Edits to an antibody Fv against diaminopimelate epimerase

Target, diaminopimelate epimerase from Bacillaceae: MSEDYAFRFHIKDSYPIDKPETKEAVVFTKIKTKAGDILFEGDVRVHVTSIGIFPVVKDIASAVSNKSLRQLLTAEVKRYVRPHRNFL

Starting Fv, with heavy (HC) and light (LC) chains each numbered sequentially: VH: EVKLVESGGGLVQPGGSLTLSCATSGFDFDMFEMYWVRQTPEKRLEWVAYIYTDDDEKYYSDAVKGRFTISRDNAKNTLFLQMSRLKSEDTAVYYCARGQPFFLLYWGQGTSVTVSS VL: DVVMTQTPLSLPVSLGDQASISCRSSQSVKGRSGRNYFHWYLQKPGQSPKLLIYKATNRLSGVPDRFSGSGSGTDFTLKISRVEAEDLGVYFCSQSLSEFQITFGGGTKLEIK

All structures and binding effects described here are computed predictions, not experimental measurements.

1. The starting Fv is the initial reference, and the first design has tyrosine in place of LC Phe100, which makes no lasting target contact. Predicted binding is essentially unchanged, and the edit is not kept. Although HC Glu57 gains a salt bridge to target Arg8, the tyrosine finds no steady partner, so its hydroxyl probably adds little.

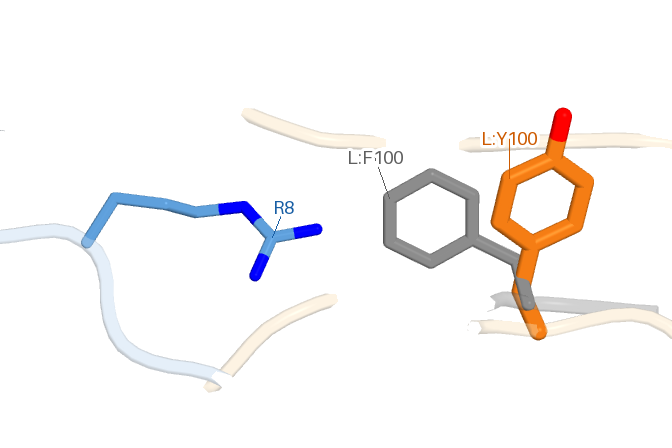
Tyrosine (new side chain, orange) in place of LC Phe100 (old side chain, gray), with target Arg8 (blue). In every panel, a dashed line is a polar contact in that particular model; only those that persist from model to model count as bonds in the text.

2. Alanine is put in place of HC Phe102, which rests against target Ile11 and Asp13. Computed binding holds level, and the reference stays. Those contacts disappear, as does the hydrogen bond from HC Tyr52 to the target Phe9 backbone, but new contacts with target His10 and Tyr80 may compensate.

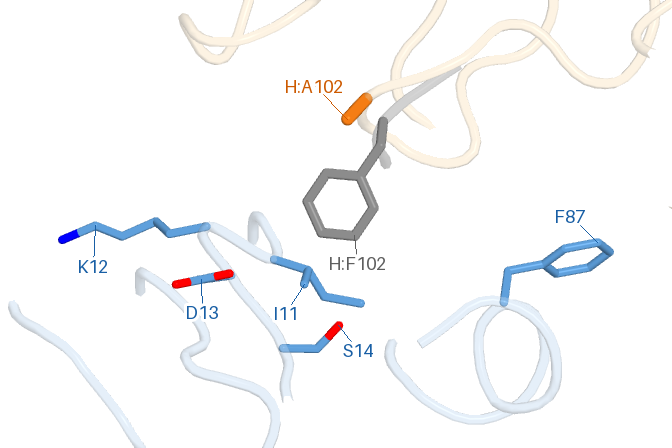
Alanine in place of HC Phe102, with target Ile11, Asp13 and Ser14.

3. This design has glycine in place of HC Phe102 and tryptophan in place of HC Phe103. The first ring meets target Ile11 and Asp13, the second target Phe87. Predicted binding is far weaker, and both edits are dropped. The complex cannot be modelled reliably, so a loop loosened by glycine or crowded by tryptophan is only conjecture.

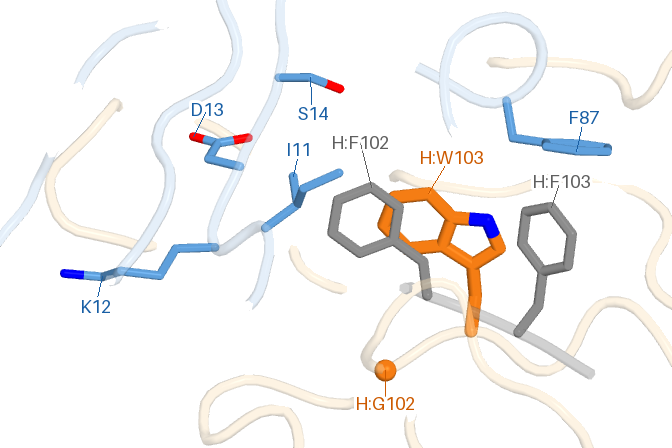
Glycine and tryptophan in place of HC Phe102 and Phe103, with target Ile11, Asp13 and Phe87.

4. Valine stands in place of HC Met31, which lies against target Arg79 and Pro83. The design is expected to bind about as well as the reference and is set aside. The shorter valine reaches only Arg79, suggesting that the Pro83 contact contributes little.

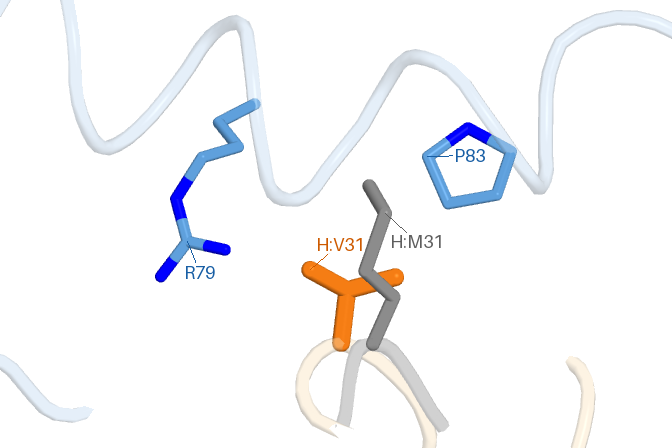
Valine in place of HC Met31, with target Arg79 and Pro83.

5. Glutamine appears in place of LC Arg35, which contacts target Pro16. Computed binding goes up, and this design becomes the reference. The glutamine settles against target Tyr15 instead, while LC Leu60 meets target Phe87. A shorter, neutral side chain may fit this stretch of strand more comfortably.

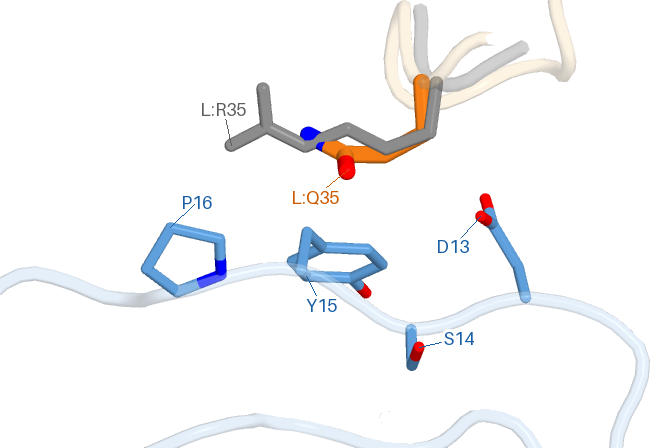
Glutamine in place of LC Arg35, with target Tyr15 and Pro16.

6. The edits are alanine in place of HC Pro101, threonine in place of LC Gly31 and tyrosine in place of LC Glu99. The proline touches target Ile11 and His84, the glycine has no steady partner, and the glutamate touches target His10. Predicted binding is stronger, and all three pass into the reference. Unlike proline, alanine has a backbone NH, and its backbone now hydrogen-bonds to His84. The threonine bonds to target Asp13 and the tyrosine to His10. These bonds plausibly help, though no single edit can be credited.

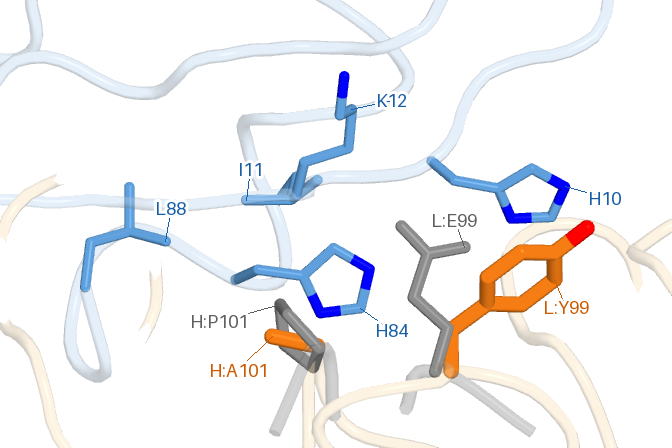
Alanine in place of HC Pro101 and tyrosine in place of LC Glu99, with target His10, Ile11 and His84.

7. Methionine in place of LC Ser33 accompanies isoleucine in place of framework residue LC Tyr54. The serine hydrogen-bonds to target Asp13 and touches Tyr15, while the tyrosine leans on target Phe87. Computed binding hardly moves, and neither edit is kept. Methionine retains only Tyr15, and isoleucine grazes Phe87. A regained bond from LC Tyr37 to Asp13 may offset the losses.

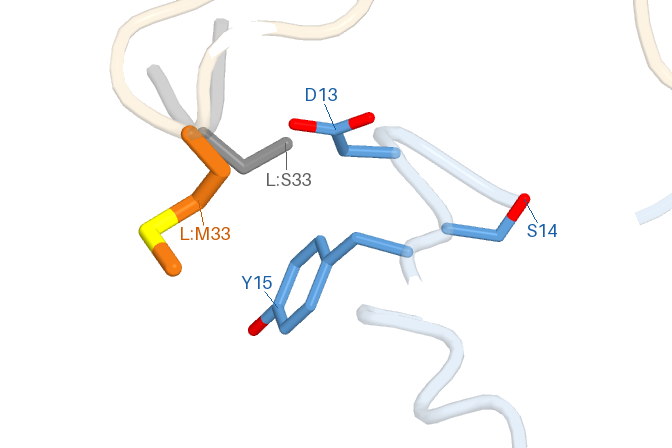
Methionine in place of LC Ser33, with target Asp13, Ser14 and Tyr15.

8. This design has valine in place of HC Tyr52 and asparagine in place of HC Ala101. The tyrosine contacts target Arg8, His10 and Tyr80 and bonds to the Phe9 backbone; the alanine engages target His84. It is expected to be a weaker binder and is discarded. Valine keeps only Arg8, and asparagine bonds to the target Phe87 backbone instead of His84. Losses at either position could be responsible.

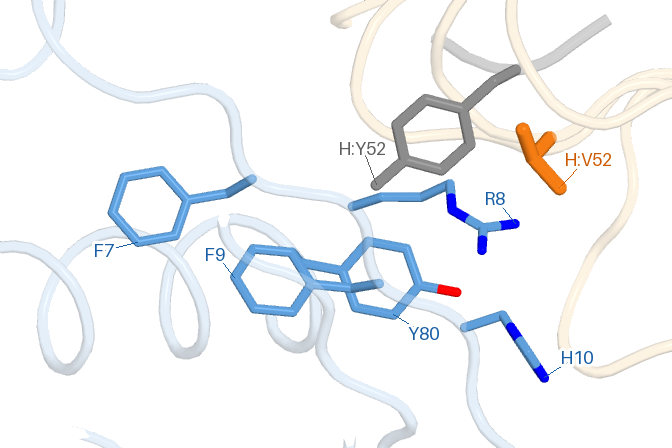
Valine in place of HC Tyr52, with target Arg8, Phe9, His10 and Tyr80.

9. Lysine is put in place of HC Phe32, whose ring covers Pro83 and His84 on the target helix. Computed binding goes down, so phenylalanine stays. The lysine only brushes Pro83, and neighbouring HC Met31 loses that contact. A flexible, charged chain is probably a poor substitute for a flat ring here.

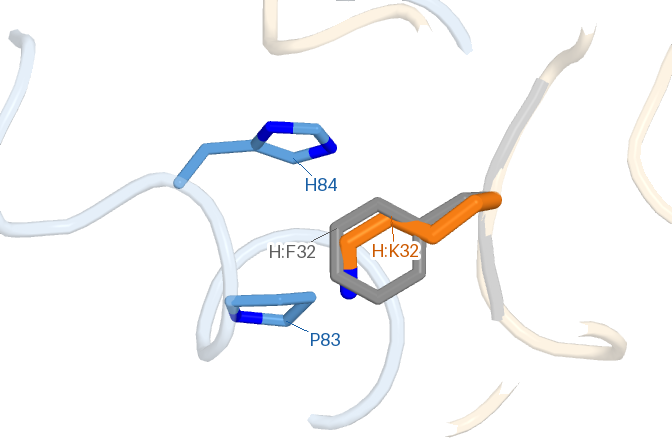
Lysine in place of HC Phe32, with target Pro83 and His84.

10. Isoleucine in place of HC Glu33 is paired with aspartate in place of LC Lys55. The original residues hydrogen-bond to target Tyr80 and Ser14, respectively. Predicted binding is much weaker, and the reference stands. Both bonds vanish, leaving only glancing contacts. Isoleucine has no polar group and aspartate is short and opposite in charge to lysine, so either could explain the drop.

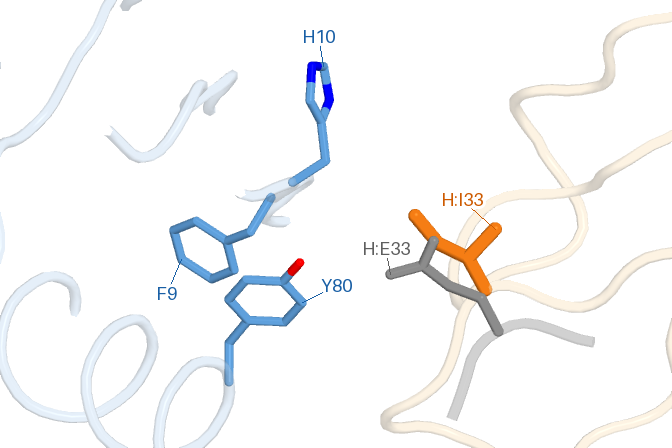
Isoleucine in place of HC Glu33, with target Phe9, His10 and Tyr80.

11. The edits are tryptophan in place of HC Tyr50, lysine in place of HC Tyr52 and lysine in place of LC Tyr99. The first tyrosine grazes target His10, the second spans target Arg8 to His10 and Tyr80, and the third bonds to His10. Computed binding goes down, and none is retained. Tryptophan finds no steady partner, both lysines reach only His10, and HC Glu33 loses its Tyr80 bond. That loss and reduced aromatic packing may both contribute.

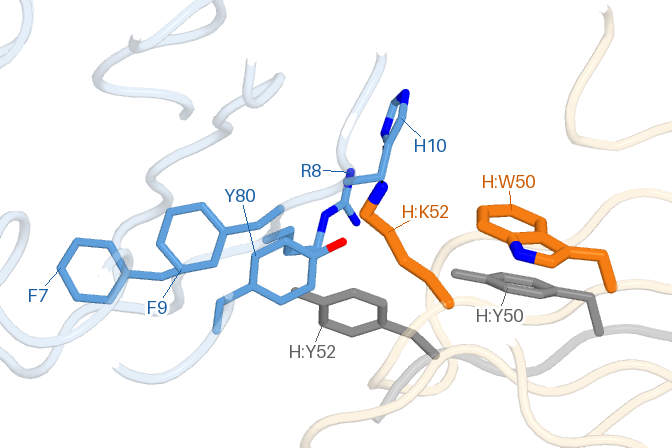
Tryptophan and lysine in place of HC Tyr50 and Tyr52, with target Arg8, His10 and Tyr80.

12. Tyrosine stands in place of HC Met31, which still touches target Arg79 and Pro83. Predicted binding is about the same, leaving the reference as it is. The ring reproduces both contacts, so extra bulk apparently offers nothing here.

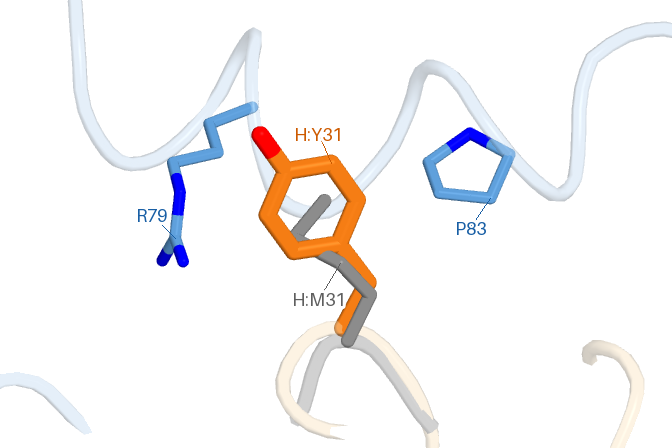
Tyrosine in place of HC Met31, with target Arg79 and Pro83.

13. Tyrosine appears in place of HC Gln100, which hydrogen-bonds to target His84 and the Pro83 backbone and touches Phe87. The result is expected to be a weaker binder and is not carried forward. Tyrosine lies against His84 and Phe87 but forms neither bond, suggesting that packing cannot replace the amide's polar contacts.

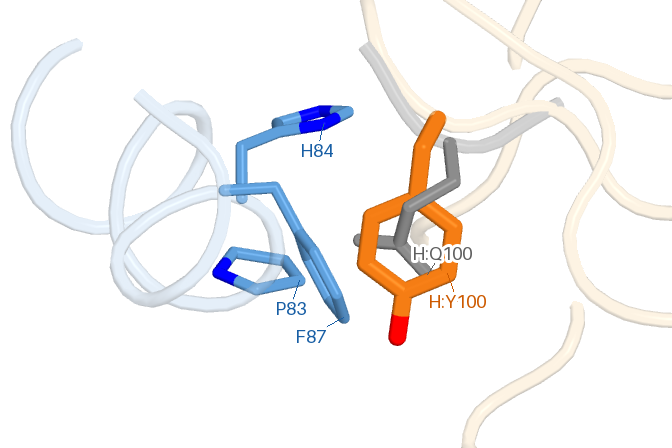
Tyrosine in place of HC Gln100, with target Pro83, His84 and Phe87.

14. This design has histidine in place of HC Tyr50, which skims target His10, and asparagine in place of HC Tyr52, which spans target Arg8 to His10 and Tyr80. Computed binding stays much the same, and the edits are set aside. Histidine makes no lasting contact, while asparagine preserves the Arg8 contact and the Phe9 backbone bond. A small polar residue may therefore suffice, perhaps helped by a new salt bridge from HC Asp56 to target Lys32.

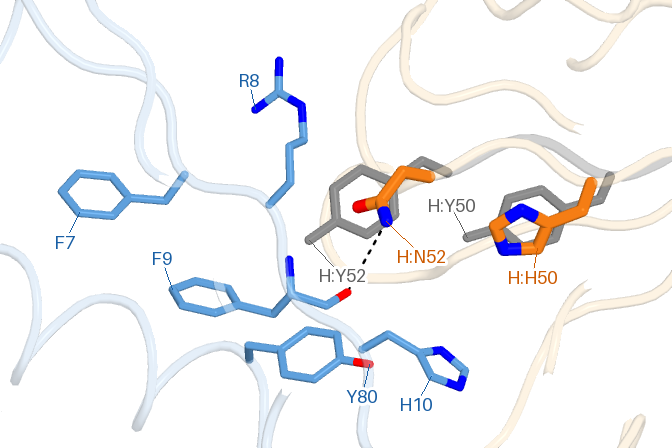
Histidine and asparagine in place of HC Tyr50 and Tyr52, with target Arg8, Phe9 and His10.

15. Aspartate in place of HC Met31 comes with arginine in place of HC Gly99. The methionine contacts target Arg79 and Pro83, and the glycine scarcely reaches target His84. Predicted binding is stronger, making this design the reference. Aspartate forms a salt bridge with Arg79 and keeps Pro83, while the new arginine only skims His84. Charge pairing would explain a gain that valine and tyrosine do not give, but the two edits are not tested apart.

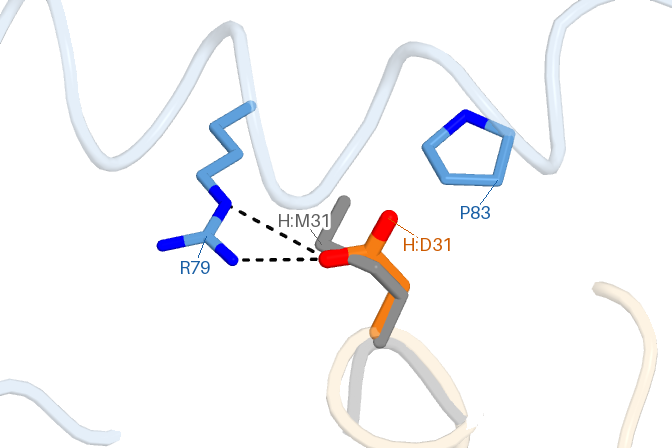
Aspartate in place of HC Met31, with target Arg79 and Pro83.

16. The edits are threonine in place of HC Glu33, isoleucine in place of LC Thr31 and tryptophan in place of LC Tyr99. The first two original residues hydrogen-bond to target Tyr80 and Asp13, respectively, and the third rests on target His10. Computed binding goes down sharply, and all three are dropped. The new threonine has no steady contact, isoleucine touches Asp13 without bonding, and tryptophan stays on His10. The lost hydrogen bonds are a likely cause.

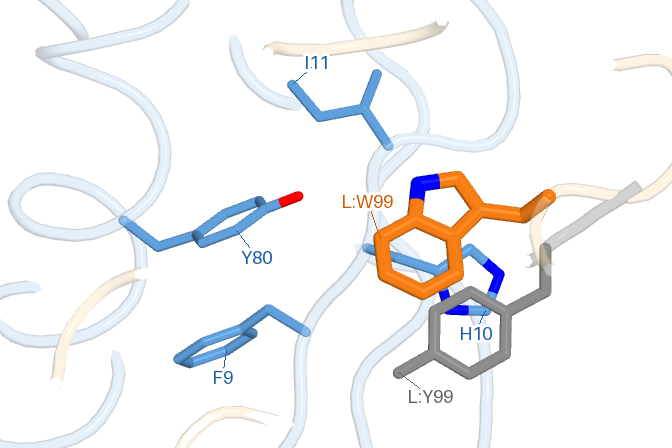
Tryptophan in place of LC Tyr99, with target Phe9, His10 and Ile11.

The best overall is design 15, with far stronger predicted binding than the starting Fv and a confidently modelled interface. It carries HC Asp31, Arg99 and Ala101 together with LC Thr31, Gln35 and Tyr99.

Final sequence: VH: EVKLVESGGGLVQPGGSLTLSCATSGFDFDDFEMYWVRQTPEKRLEWVAYIYTDDDEKYYSDAVKGRFTISRDNAKNTLFLQMSRLKSEDTAVYYCARRQAFFLLYWGQGTSVTVSS VL: DVVMTQTPLSLPVSLGDQASISCRSSQSVKTRSGQNYFHWYLQKPGQSPKLLIYKATNRLSGVPDRFSGSGSGTDFTLKISRVEAEDLGVYFCSQSLSYFQITFGGGTKLEIK

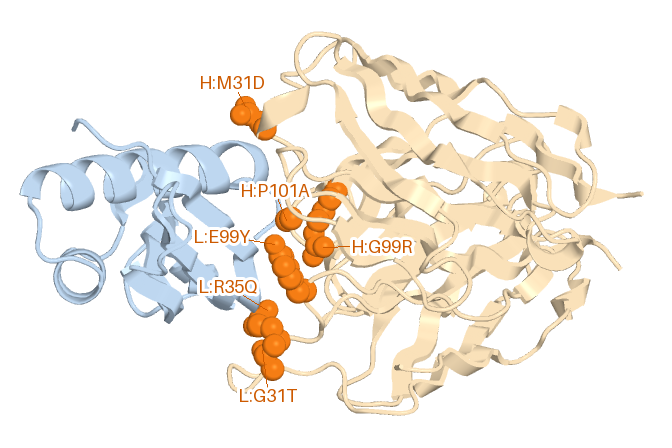
The final complex, with the target pale blue, the binder pale orange and side chains that differ from the start as orange spheres.

Along the target helix, the predictions favor acidic residues at HC 30 and 31 facing Arg79, glutamate at HC 33 bonding to Tyr80, and an aromatic ring at HC 32 over Pro83 and His84. They also favor an amide at HC 100 and, less certainly, alanine at HC 101, both bonding to target His84. Target Phe87 is met by aromatic and aliphatic side chains at HC 103 and 105 and LC 54 and 60.

Along the target strand, the favored design is largely polar. HC Asp54, Asp56 and Glu57 pair with target Arg8, and tyrosine or asparagine at HC 52 can bond to the target Phe9 backbone. Hydroxyl-bearing residues at LC 31, 33 and 37 engage target Asp13, LC Lys55 bonds to target Ser14, and glutamine is preferred to arginine at LC 35, beside target Tyr15.

The predictions argue against lysine at HC 32 and tyrosine at HC 100. On the evidence of combined edits only, they also disfavor valine or lysine at HC 52, glycine and tryptophan at HC 102 and 103, and removing HC Glu33 along with LC Lys55 or LC Thr31.